Side-chain swaps in a nanobody against MLP328

The target is MLP-like protein 328 (MLP328) from Arabidopsis thaliana.

Target sequence: MATSGTYVTEVPLKGSAEKHYKRWRSENHLFPDAIGHHIQGVTIHDGEWDSHGAIKIWNYTCDGKPEVFKERREIDDENMAVTFRGLEGHVMEQLKVYDVIFQFIQKSPDDIICKITMIWEKQNDDMPEPSNYMKFVKSLAADMDDHVLKA

Starting nanobody, numbered sequentially along the chain: AVQLQASGGGFVQPGGSLRLSCAASGFTFDEYAMGWFRQAPGKEREFVSAISWAGDNTAYADSVKGRFTISRDNSKNTVYLQMNSLRAEDTATYYCAADKWLKLTSYDQYEYWGQGTQVTVSS

Predicted complex (target, then binder):
Amino acid sequence: MATSGTYVTEVPLKGSAEKHYKRWRSENHLFPDAIGHHIQGVTIHDGEWDSHGAIKIWNYTCDGKPEVFKERREIDDENMAVTFRGLEGHVMEQLKVYDVIFQFIQKSPDDIICKITMIWEKQNDDMPEPSNYMKFVKSLAADMDDHVLKA
Amino acid sequence: AVQLQASGGGFVQPGGSLRLSCAASGFTFDEYAMGWFRQAPGKEREFVSAISWAGDNTAYADSVKGRFTISRDNSKNTVYLQMNSLRAEDTATYYCAADKWLKLTSYDQYEYWGQGTQVTVSS
């Protein structure tokens, strides 16, 4: 029935929303060392690590399967939000729209919420909804938590 | 076993108010988004409202915005729907549902569903 939709979830994190945001906004090169079970590599295709509109390529493992994902990011410093807009990759064989927004919200001096919004559209009615990718990105945010606090 | 027990329905005159409750058991309530749906006789089930697991994000169908308020109490494993300014077209069976994700555009694919409670608005 649904060929497009929006998923939202929240991940409780510790420390500073600004430091968590910086990791996702500007420091993706640190992901393989921090959460290498999930992310094996991130490379710049166009732009810089911290540039609005940069294009980056991710090598990751989702549900035990190695995948590749190419995205263009949008940076919203006012709201501490970064959007990864899907361009190419294994996920784009299933979805023709795949945009993931990570927003970091300081709730108290040491408590943060990462709000994850996934905007998606299937390639066709036969494709599954992307619940597995939503679970994956939620796990990335949760597992990165310990590695931001240590920095 | 998962149970979603909706209650609080009844007969009410136009302009009146009702508060629905949905008590949940059999799963970790504070990890799930909750939703309300309704179905009138001869019509498809439609989305009414939903709330994220922590309660920070809510969604409403255009037809109920400003009149209905969703809330949750995770200490009581219960989601609520406050329905004000009720109209005849609000007459339906109201169902609560639960899912891992707050779904803004794909509401009919919730993981768990309750049996519903009847709301009848008539003069």

Every structure and binding outcome here is a computer prediction, not a measurement.

Design 1 makes the swaps W101Y and Q109K in the binder's CDR3. W101 rests against target Y7, T9, M134, K135 and K138 and hydrogen-bonds to S131, while Q109 has no lasting contact. How, in brief, does binding change from the starting baseline?

Prediction: A large decline, with no reliable docking arrangement. Tyrosine may be too small to span the target's strand and helix as tryptophan does, though Q109K could share the blame.

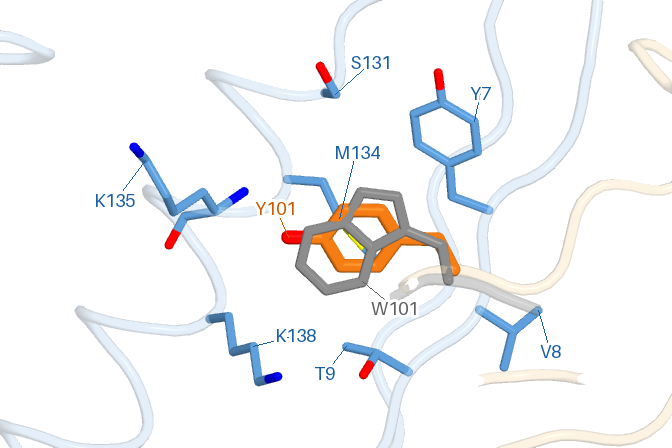
W101Y near target Y7, T9, M134 and K138, with the old side chain gray, the new one orange and target residues blue. Each close-up shows one of several predicted models, with close polar atoms joined by dashes; some don't hold up in repeat predictions, and the text doesn't count them.

Design 2 combines N57E in CDR2 with L102M in CDR3. N57 hydrogen-bonds to target E10 and K115, and L102 lies against target V8, pairing with its backbone. Do these swaps bring stronger binding than the baseline's?

Prediction: No, binding weakens greatly, and the binder's placement becomes uncertain. A negative charge beside target E10 is a plausible cause, but methionine's effect cannot be separated.

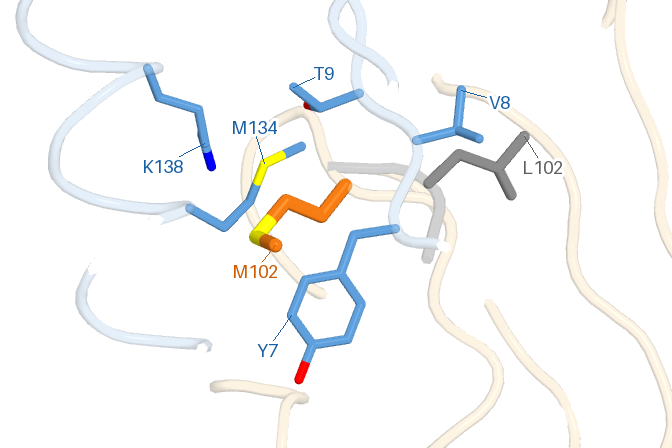
L102M near target Y7, V8 and T9, with the old binder overlaid on the new pose.

Design 3 makes N57W alone, replacing the small amide that links target E10 and K115. Does the binder attach better than before?

Prediction: No, it attaches far less well, and no dependable complex emerges. The bulky ring probably fits poorly between these charged strand residues.

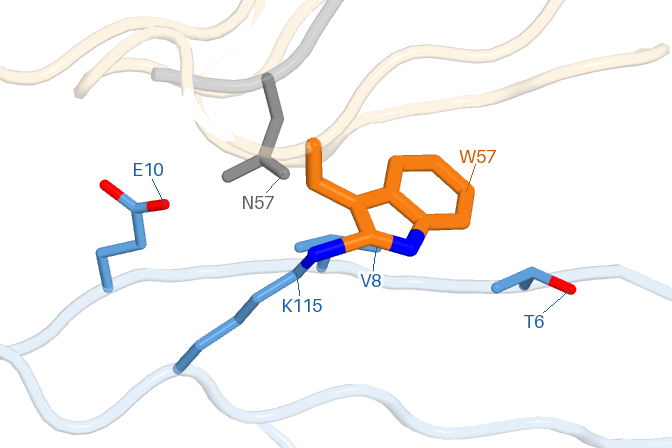
N57W with target V8, E10 and K115.

Design 4 pairs A54S with N57T in CDR2. A54 only grazes target E10, while N57 bonds to both E10 and K115. What verdict describes the effect on binding?

Prediction: Improvement. S54 hydrogen-bonds to target E10, and T57 does so through both backbone and side chain, giving up K115. Small hydroxyl groups seem to suit this carboxylate, although neither swap can be credited alone. Both enter the baseline.

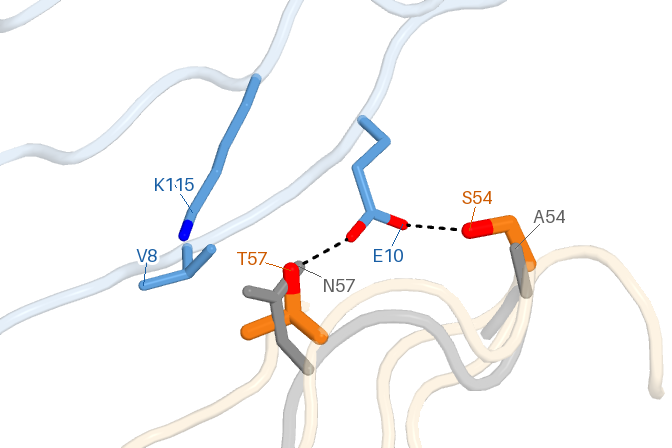
A54S and N57T with target V8, E10 and K115.

Design 5 makes K103S, shortening a CDR3 lysine that leans on target Y7. Does stronger binding result?

Prediction: No, binding weakens. S103 still meets Y7, and binder Q109 gains hydrogen bonds to target Y7 and E129. However, binder L104 loses its backbone bond and packing with target T6, and W101 loses target T9. The long side chain may help hold CDR3 along the strand.

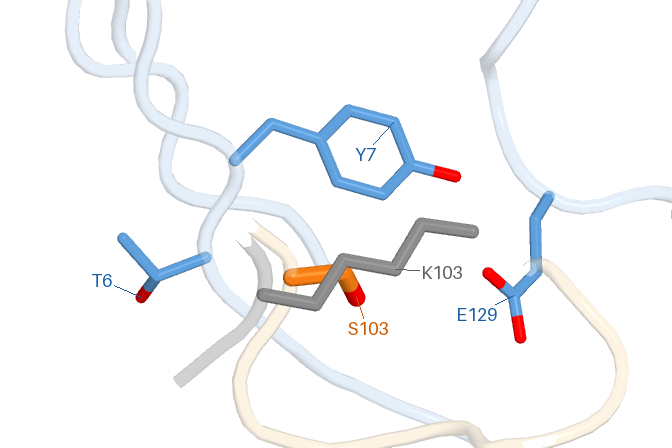
K103S with target T6, Y7 and E129.

Design 6 combines T57R and W101V. T57 hydrogen-bonds to target E10, and W101 covers target Y7, T9, M134, K135 and K138. Does the binder now hold on better?

Prediction: No, it holds on far less well and has no trustworthy placement. Arginine may crowd the E10 site despite its complementary charge, and valine lacks tryptophan's reach. Either could account for the loss.

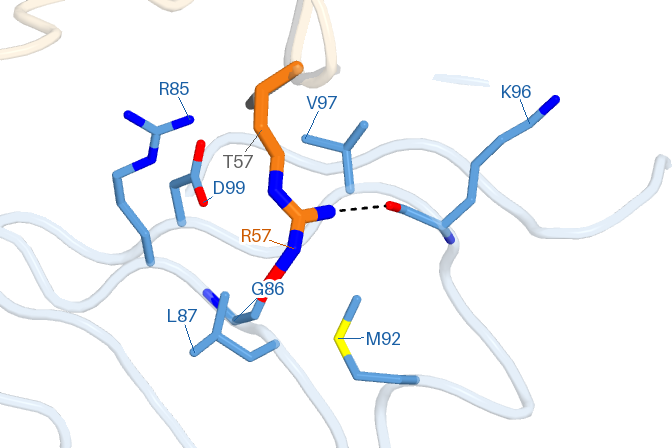
T57R with target R85, L87, K96 and D99, the old binder overlaid on the new pose.

Design 7 makes L102I and K103R in CDR3. L102 has packing and a backbone bond with target V8, and K103 lies against target Y7. What is the consequence for binding?

Prediction: A large improvement. I102 keeps both V8 interactions. R103 stays against Y7, adds hydrogen bonds to target Y7 and S131, and forms a salt bridge with E129. These contacts suggest that arginine's broad, charged tip matters, though isoleucine may contribute. Both swaps join the baseline.

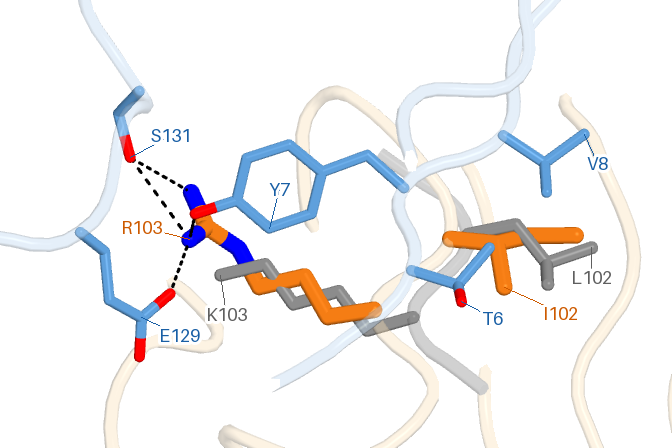
L102I and K103R with target Y7, V8, E129 and S131.

Design 8 makes S54Y, replacing the CDR2 serine that hydrogen-bonds to target E10. Is binding stronger than the baseline's?

Prediction: No, it is much weaker. Y54 trades that bond for packing against target E10, P12 and I113. Binder W53 and D56 gain hydrogen bonds, but W101 loses target T9 and K138, and I102 loses its packing with V8. The ring may shift the binder enough to loosen CDR3.

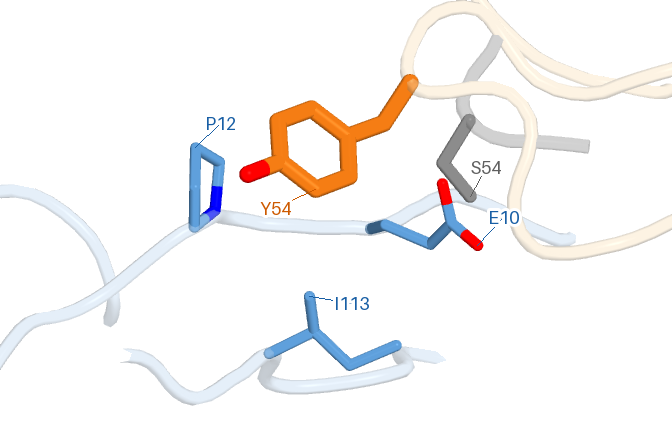
S54Y with target E10, P12 and I113.

Design 9 makes T105N in CDR3. T105 hydrogen-bonds to the backbone of target S4 and sits against G5. Does the binder attach better afterward?

Prediction: No, about as before. N105 stays against G5 and bonds to the backbone of target T6 instead. Binder D108 picks up target M1, while W53 loses its packing with E10. One small polar residue appears to stand in for another, and the baseline keeps T105.

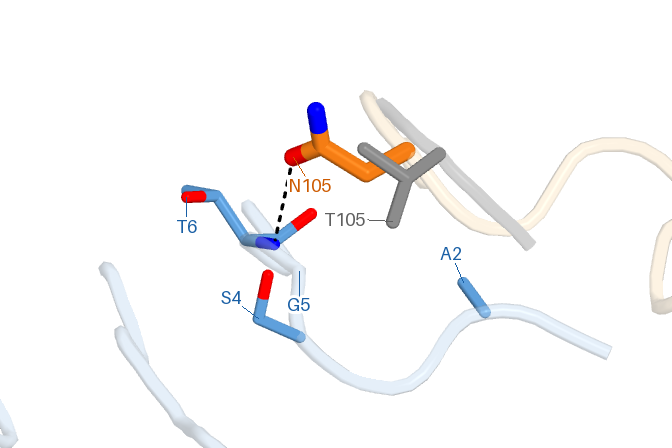
T105N with target S4, G5 and T6.

Design 10 makes T105I, giving a hydrocarbon side chain to the position that contacts target S4 and G5. Which word sums up the change in binding?

Prediction: Decline. I105 still touches G5, but the S4 bond is gone. Binder R103 loses its hydrogen bonds to target Y7 and S131, W101 loses target T9, and binder K100 approaches the like-charged target K135. Nonpolar bulk here probably displaces the loop.

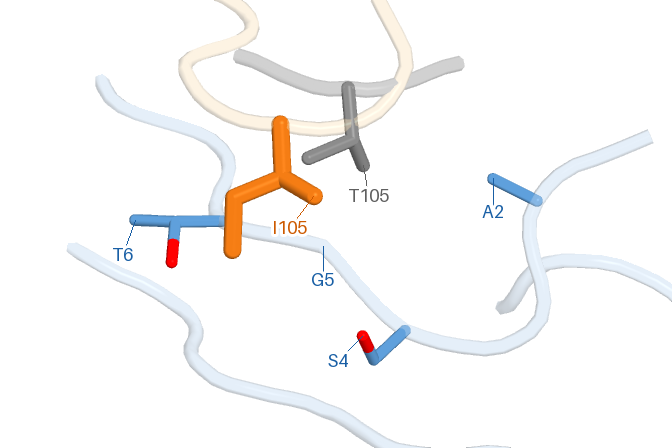
T105I with target S4, G5 and T6.

Design 11 makes T105G, removing the side chain that meets target S4 and G5. Does this bring stronger binding?

Prediction: Yes, stronger binding results. G105 only brushes target A2, S4 and G5, and binder S106 now settles against target W120, although R103 loses its bond to S131. Glycine's small size or flexibility may let the loop seat better. The baseline takes G105.

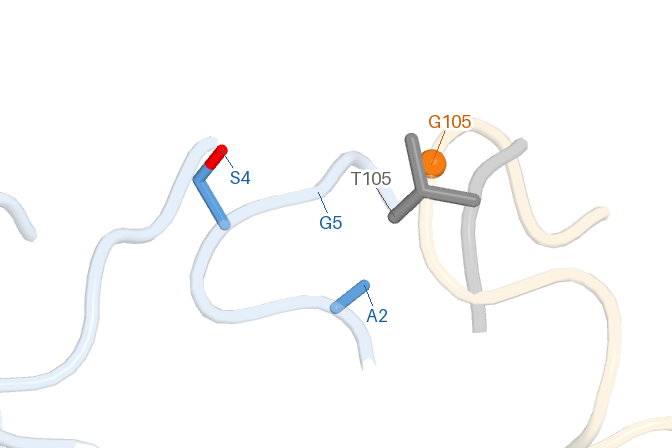
T105G with target A2, S4 and G5.

Design 12 combines W101Q and L104N. W101 contacts target Y7, T9, S131, M134 and K138, while L104 lies against target T6 and pairs with its backbone. Does the binder attach more firmly?

Prediction: No, far less firmly, and its position cannot be assigned with confidence. Amides probably replace these hydrophobic surfaces poorly, though the share of each swap is unknown.

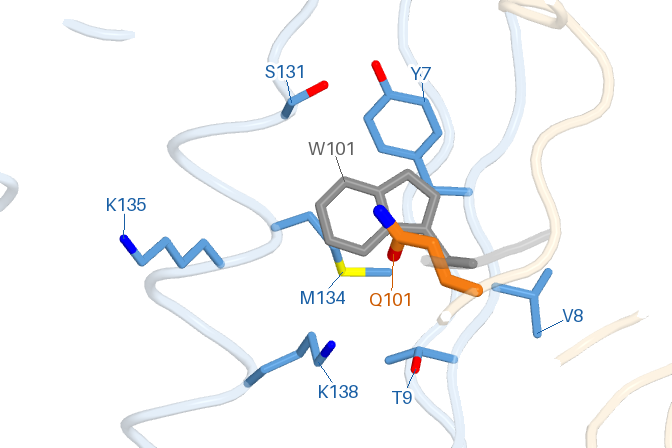
W101Q with target Y7, T9, S131, M134 and K138.

Design 13 makes I102Q and G105I. I102 flanks target V8 and bonds to its backbone, and G105 skims target A2, S4 and G5. In short, what happens to binding?

Prediction: A large decline, leaving no credible pose from which to read contacts. Isoleucine at 105 is already unfavorable in design 10, and polar glutamine may be a poor partner for target V8.

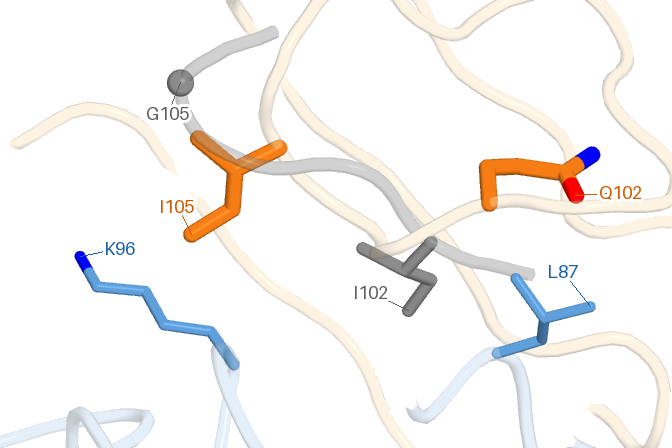
I102Q and G105I with target L87 and K96, the old binder overlaid on the new pose.

Design 14 makes R103E. R103 rests on and hydrogen-bonds to target Y7, and forms a salt bridge with target E129. Does reversing the charge strengthen binding?

Prediction: No, binding weakens. E103 remains against Y7, but loses both polar interactions and puts a negative charge near E129. Repulsion and the lost bonds likely outweigh new packing of binder W101 with target K135 and binder Q109 with E129.

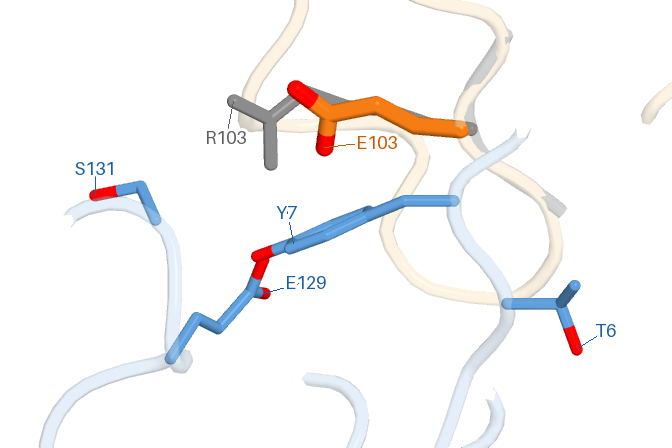
R103E with target Y7, E129 and S131.

The best of the series is design 11, which carries A54S, N57T, L102I, K103R and T105G and is predicted to bind far better than the start.

Its sequence: AVQLQASGGGFVQPGGSLRLSCAASGFTFDEYAMGWFRQAPGKEREFVSAISWSGDTTAYADSVKGRFTISRDNSKNTVYLQMNSLRAEDTATYYCAADKWIRLGSYDQYEYWGQGTQVTVSS

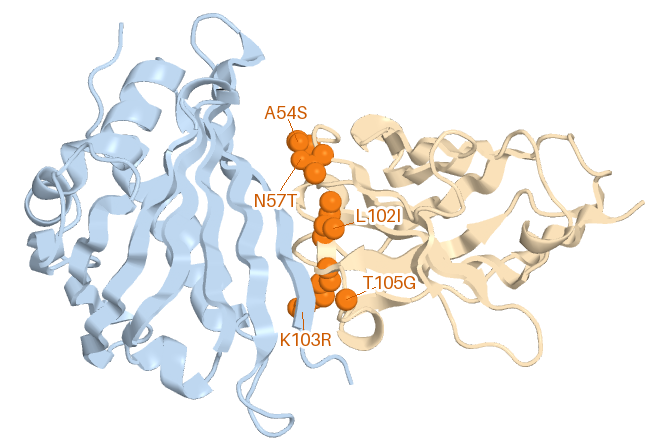
The final complex, with the target pale blue, the binder pale orange and side chains that differ from the start as orange spheres.

Against MLP328, the predictions favor a binder that follows the target strand from T6 to E10. In CDR2, that means surrounding target E10 with hydrogen-bond donors: S52, W53, S54 and T57, with binder D56 pairing with target K107 nearby. Small hydroxyl side chains suit 54 and 57. Aromatic rings at either position fare badly, as do the paired swaps that put a long charged residue at 57.

In CDR3, the predictions favor tryptophan at 101, bridging target Y7 and T9 to the helical M134 and K138. Every design replacing it fares far worse, although each also carries another swap. Hydrophobic I102 and L104 lie against target V8 and T6 and pair with their backbones, and designs with an amide at either position fare poorly. Position 103 does best with a long positive side chain, with arginine reaching both target Y7 and E129, so serine and glutamate are best avoided. At 105, the predictions favor glycine, tolerate a small polar residue and disfavor bulky isoleucine.